# Recognizing a strand edge and its neighboring loops on a cyclophilin-like domain

An exposed β-strand offers backbone hydrogen bonds that almost any sequence could make. A binder must therefore find its specificity in the side chains nearby, covering nonpolar surface without stranding polar groups. Here a nanobody faces that problem on a bacterial cyclophilin-like domain-containing protein. All structures and outcomes below are computed, and none has been tested in the laboratory.

Target: MKIKISIEGGDVLTATMEDNSAARDFVSLLPITLEMNDFAGTEKAAGSLPKNLSTEDAPQGHKPEAGDLAHYAPWNNLAAFYKADKYAGGLVLLGRIDGDPSALDIAYSITVTIEQLN

Starting nanobody: QVQLQESGGGTVQPGGSLKLSCSAAPEIVSSINSMGWFRQAPGQEREFVAGISSSSGYTYYADSVKGRFTISRDNAMNAVYLQMNSVKAEDTAVYYCAAGVLTTVGGIRILRMYWGQGTQVTVSS

Numbering is sequential along each chain and follows no antibody scheme. Initially, the binder's CDR3 pairs with the target strand at T33 and E35, while its framework residues F38 and F48 meet target W75. Mutations always refer to the binder, and each variant is compared with the reference, the best design so far.

## 1. G51E/R112Y

G51E/R112Y is predicted to diminish binding sharply. In the reference, G51 in CDR2 grazes target W75, and R112 in CDR3 grazes target E35. Glutamate may crowd the tryptophan, and tyrosine removes a positive charge near an acid, but the variant has no reliable pose to test either idea. The starting design remains the reference.

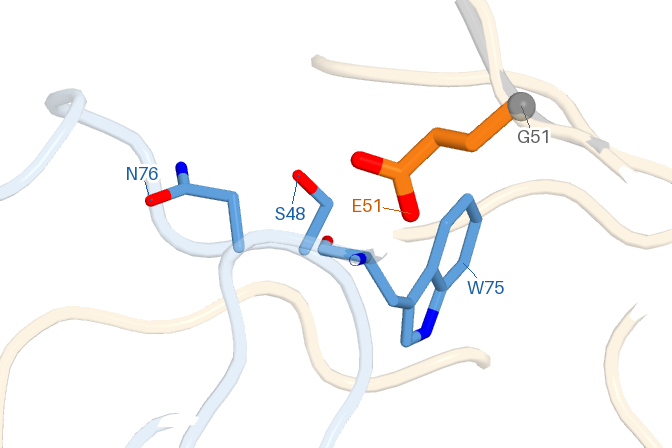
G51E on the reference pose near target S48, W75 and N76, with the old side chain gray, the new one orange and target residues blue. These views use one predicted model apiece and draw its polar contacts as dashes; the text goes by what most predictions agree on, which may be fewer bonds.

## 2. M35L/Y60R/R112G

A large loss of binding is predicted for M35L/Y60R/R112G, which is set aside. Y60 in CDR2 ordinarily hydrogen-bonds to target N52 and lies against P74, W75 and N76, a surface that flexible, charged arginine may cover poorly. Binder M35 and R112 make only marginal contacts, but with no dependable complex their share is unknown.

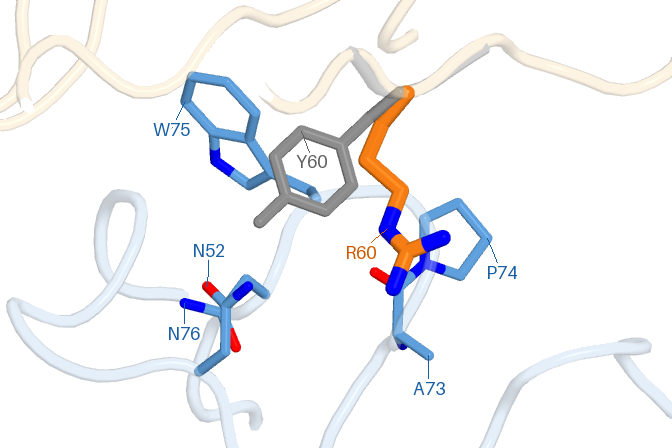
Y60R on the reference pose, beside target N52, P74 and W75.

## 3. N33T/I110L

N33T/I110L is predicted to diminish binding greatly and is dropped. In CDR1, N33 hydrogen-bonds to the backbone of target S48 and touches P50, while binder I110 rests on target T33. Threonine may be too short for that bond, and leucine favors strand geometry less than isoleucine does. No convincing pose emerges.

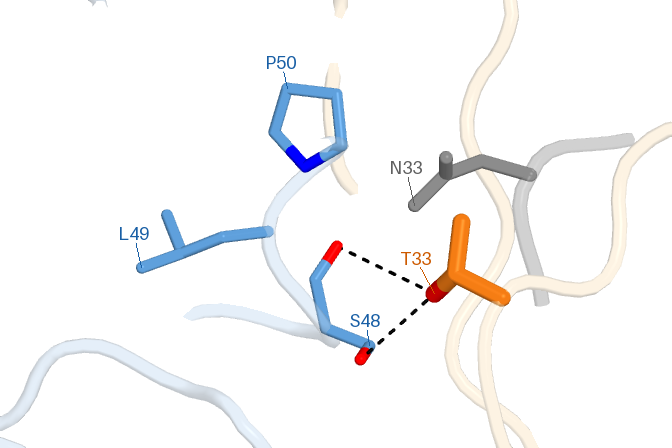
N33T beside target S48, L49 and P50.

## 4. N33D/G36S/M113W

With N33D/G36S/M113W, predicted binding falls steeply and the pose becomes uncertain, so the reference stands. Aspartate lacks the hydrogen-bond donor that N33 can offer the target backbone. The other mutations add bulk where binder G36 skims target W75 and where M113, its backbone bonded to target E35, lies over G47. Any of these could be responsible.

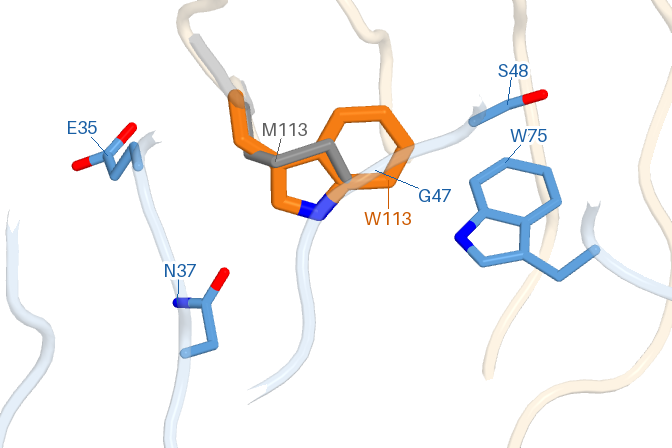
M113W on the reference pose, among target E35, N37, G47 and W75.

## 5. S34G/I108L

S34G/I108L is predicted to diminish binding markedly and is discarded. Binder S34 lightly brushes target S48 and W75, and I108 sits against target P31 and I32. Glycine may loosen CDR1, and leucine's different branching may alter CDR3 packing, but no trustworthy pose shows why such modest changes cost so much.

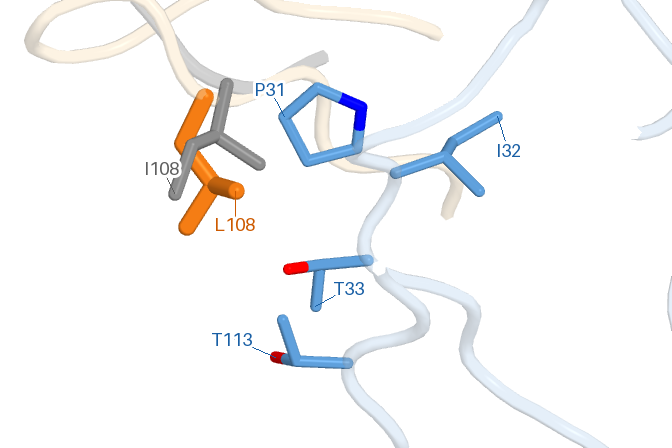
I108L beside target P31, I32 and T33.

## 6. Y60F/R109I

Y60F/R109I is predicted to diminish binding, though less drastically, and is not kept. Lacking the hydroxyl, F60 loses the bond to target N52; it also leaves W75 while still touching P74 and N76. I109 gives up arginine's contacts with target L29, keeps the backbone bond to T33, adds one to P31 and meets I32 and P50. The losses may outweigh the gains, but the mutations cannot be separated here.

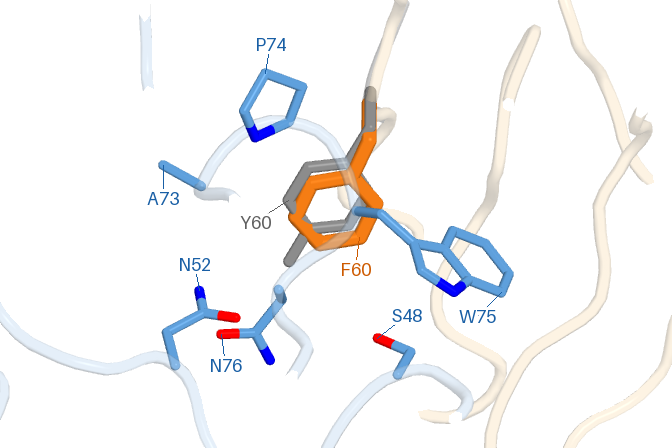
Y60F near target N52, P74, W75 and N76.

## 7. S56G/Y60H/R109G

Predicted binding drops heavily for S56G/Y60H/R109G, which has no credible pose and is rejected. Binder S56 has no persistent target contact. Histidine offers target P74 and W75 a smaller, more polar ring, while glycine at 109 removes the side chain reaching target L29 and may slacken the paired strand.

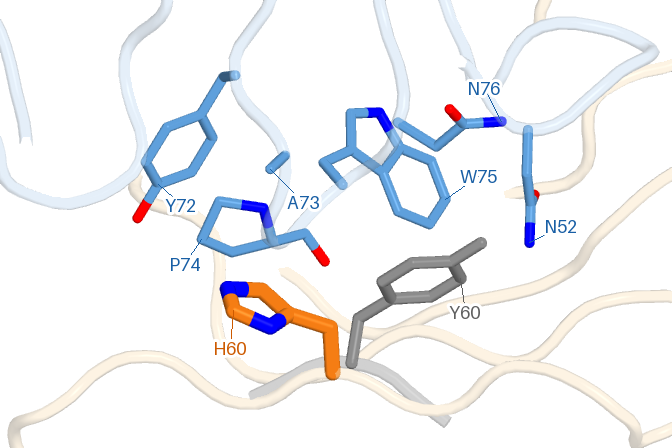
Y60H on the reference pose, near target N52, P74 and W75.

## 8. Y60R/I110P

Y60R/I110P is predicted to diminish binding severely, leaving the reference unchanged. Arginine again replaces the ring on target P74 and W75. Proline, replacing the isoleucine on target T33, could distort CDR3 between binder residues 109 and 111, both of which pair with the target backbone. The complex is too uncertain to confirm this.

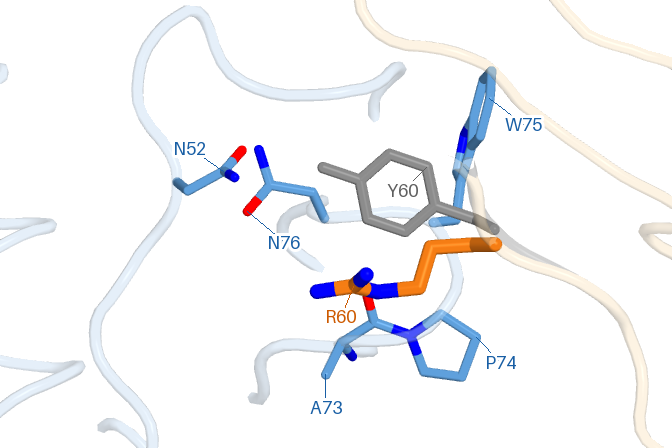
Y60R on the reference pose, facing target P74, W75 and N76.

## 9. S34M/R112H

For S34M/R112H, the prediction is far weaker binding, with no settled pose. Methionine may be too long for the space beside target S48 and W75, and histidine is mostly neutral where arginine approaches target E35. Both original contacts are faint and explain little. Neither mutation is retained.

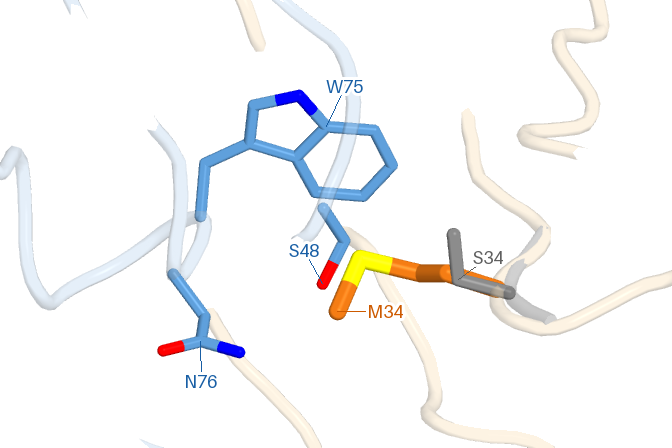
S34M on the reference pose, near target S48, W75 and N76.

## 10. Y60F/L111N/M113W

Y60F/L111N/M113W is predicted to diminish binding substantially and is abandoned. Binder L111 pairs with target T33 and E35 while covering L34 and G47, a nonpolar setting where asparagine would probably be costly to bury. The lost hydroxyl at 60 and added bulk at 113 could also contribute. No clear pose remains.

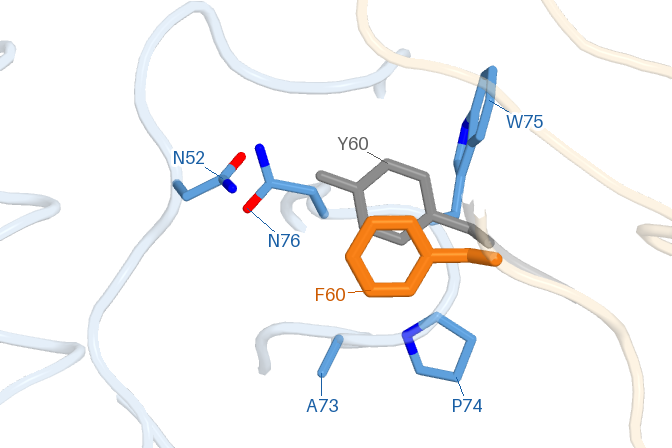
Y60F on the reference pose, beside target N52, P74 and W75.

## 11. Y60I/L102V

Y60I/L102V brings a large predicted loss of binding and no reliable pose, so the starting design is still the reference. Isoleucine cannot reproduce tyrosine's flat face against target P74 and W75, and valine shortens the CDR3 side chain touching target P50. The pair alone does not reveal which matters.

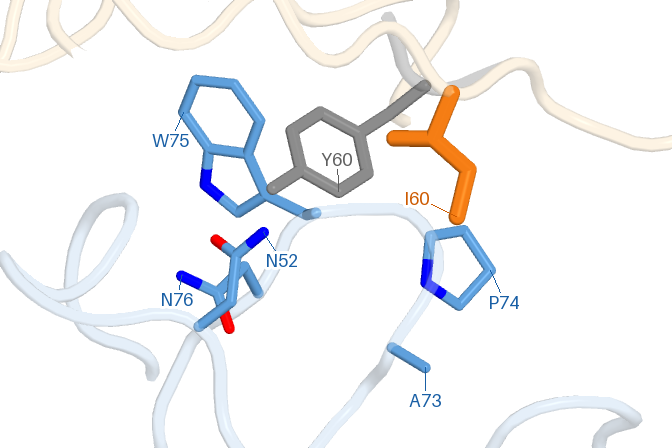
Y60I on the reference pose, near target P74, W75 and N76.

## 12. S34A/G100S

S34A/G100S is predicted to boost binding and becomes the reference. Binder G100 has no lasting contact, whereas S100 nestles against target G47 and S48 and hydrogen-bonds to the S48 backbone. A34 stays as peripheral as serine. Elsewhere, binder L111 gains target L49 and M113 gains W75, while I108 leaves P31 and I32. The new polar anchor is a plausible cause, although alanine may contribute.

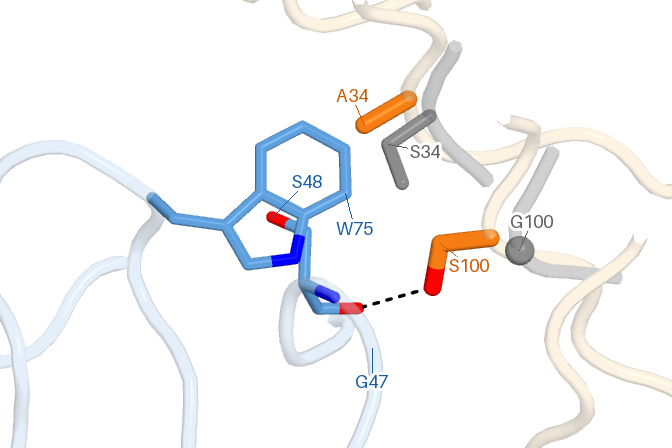
G100S and S34A beside target G47, S48 and W75.

## 13. S100L/L102W/I110S

S100L/L102W/I110S is predicted to diminish binding sharply, and variant 12 remains the reference. Leucine removes the hydroxyl beside target S48, tryptophan may crowd target P50, and serine offers target T33 less surface than isoleucine. Without a dependable pose, these remain inferences.

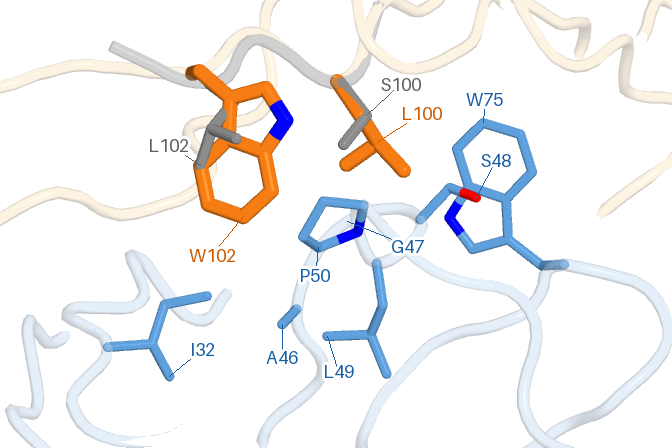
S100L and L102W on the reference pose, near target G47, S48 and P50.

## 14. L102V/R109I/L111V

L102V/R109I/L111V is predicted to boost binding, and all three mutations are carried forward. V102 preserves the contact with target P50. In the reference, R109 contributes only a backbone bond to target T33; I109 keeps it, adds another to P31 and packs against L29, I32 and P50. V111 maintains strand pairing and trades target L49 for I32, while binder I108 regains P31 and I32.

These β-branched side chains plausibly suit both the extended backbone and the nonpolar surface. L102V and R109I also occur in unfavorable variants, so those losses may reflect the accompanying Y60 mutations or the different background.

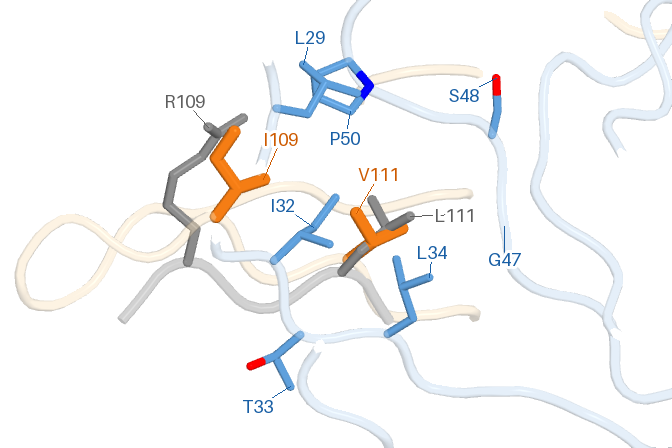
L111V and R109I among target L29, I32, T33, L34 and P50.

## 15. Y58S/M113E

Y58S/M113E is predicted to boost binding further and is adopted. Neither tyrosine nor serine at 58 in CDR2 steadily touches the target. E113 retains methionine's backbone bond to target E35 and contact with G47, but adds hydrogen bonds to N37 and W75, whose amide and indole can donate to a carboxylate. This probably helps, though Y58S is not tested alone. Binder Y60 loses its bond to target N52, and I109 its bond to P31, so neither appears indispensable.

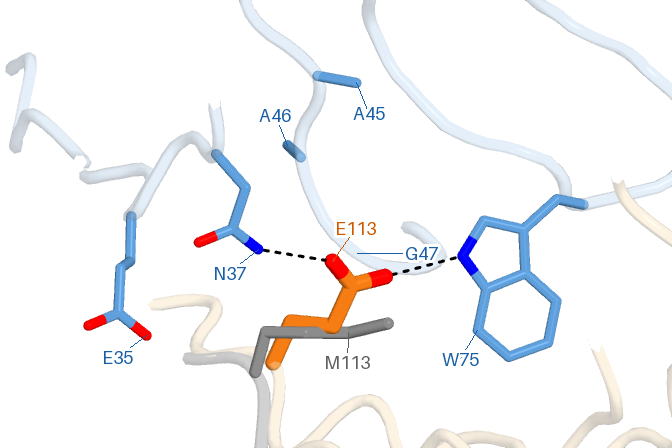
M113E among target E35, N37, G47 and W75.

## What the site asks of a binder

Variant 15 is the best design overall, with a confidently modelled interface and far stronger predicted binding than the start.

Final nanobody: QVQLQESGGGTVQPGGSLKLSCSAAPEIVSSINAMGWFRQAPGQEREFVAGISSSSGSTYYADSVKGRFTISRDNAMNAVYLQMNSVKAEDTAVYYCAASVVTTVGGIIIVREYWGQGTQVTVSS

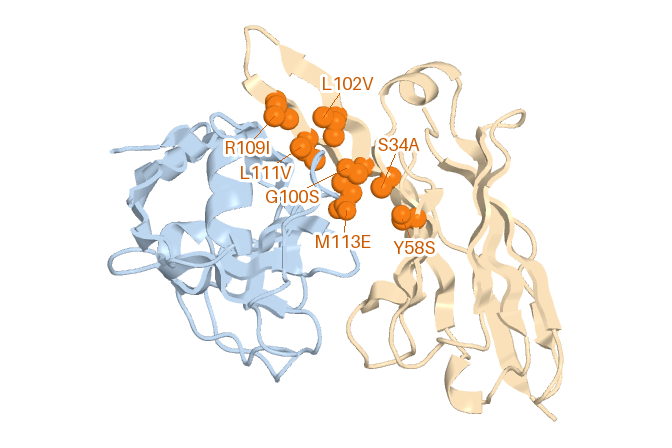
The final complex, with the target pale blue, the binder pale orange and side chains that differ from the start as orange spheres.

The predictions favor a CDR3 strand paired with target T33 and E35 through binder positions 109, 111 and 113. Branched nonpolar side chains at 102 and 108–111 suit the surface around target L29, P31, I32, L34 and P50. Polar groups fit where partners await: binder N33 and S100 at the target S48 backbone, and E113 at target N37 and W75. Binder aromatics F38, F48, Y60 and W115 cover the patch formed by target F39, Y72, P74 and W75.

The predictions disfavor variants with proline, glycine or asparagine within the paired strand, bulky additions at 34, 51, 100, 102 or 113, or replacements of N33, Y60 or R112. Because every variant combines mutations, these cautions apply more firmly to the combinations than to any single position.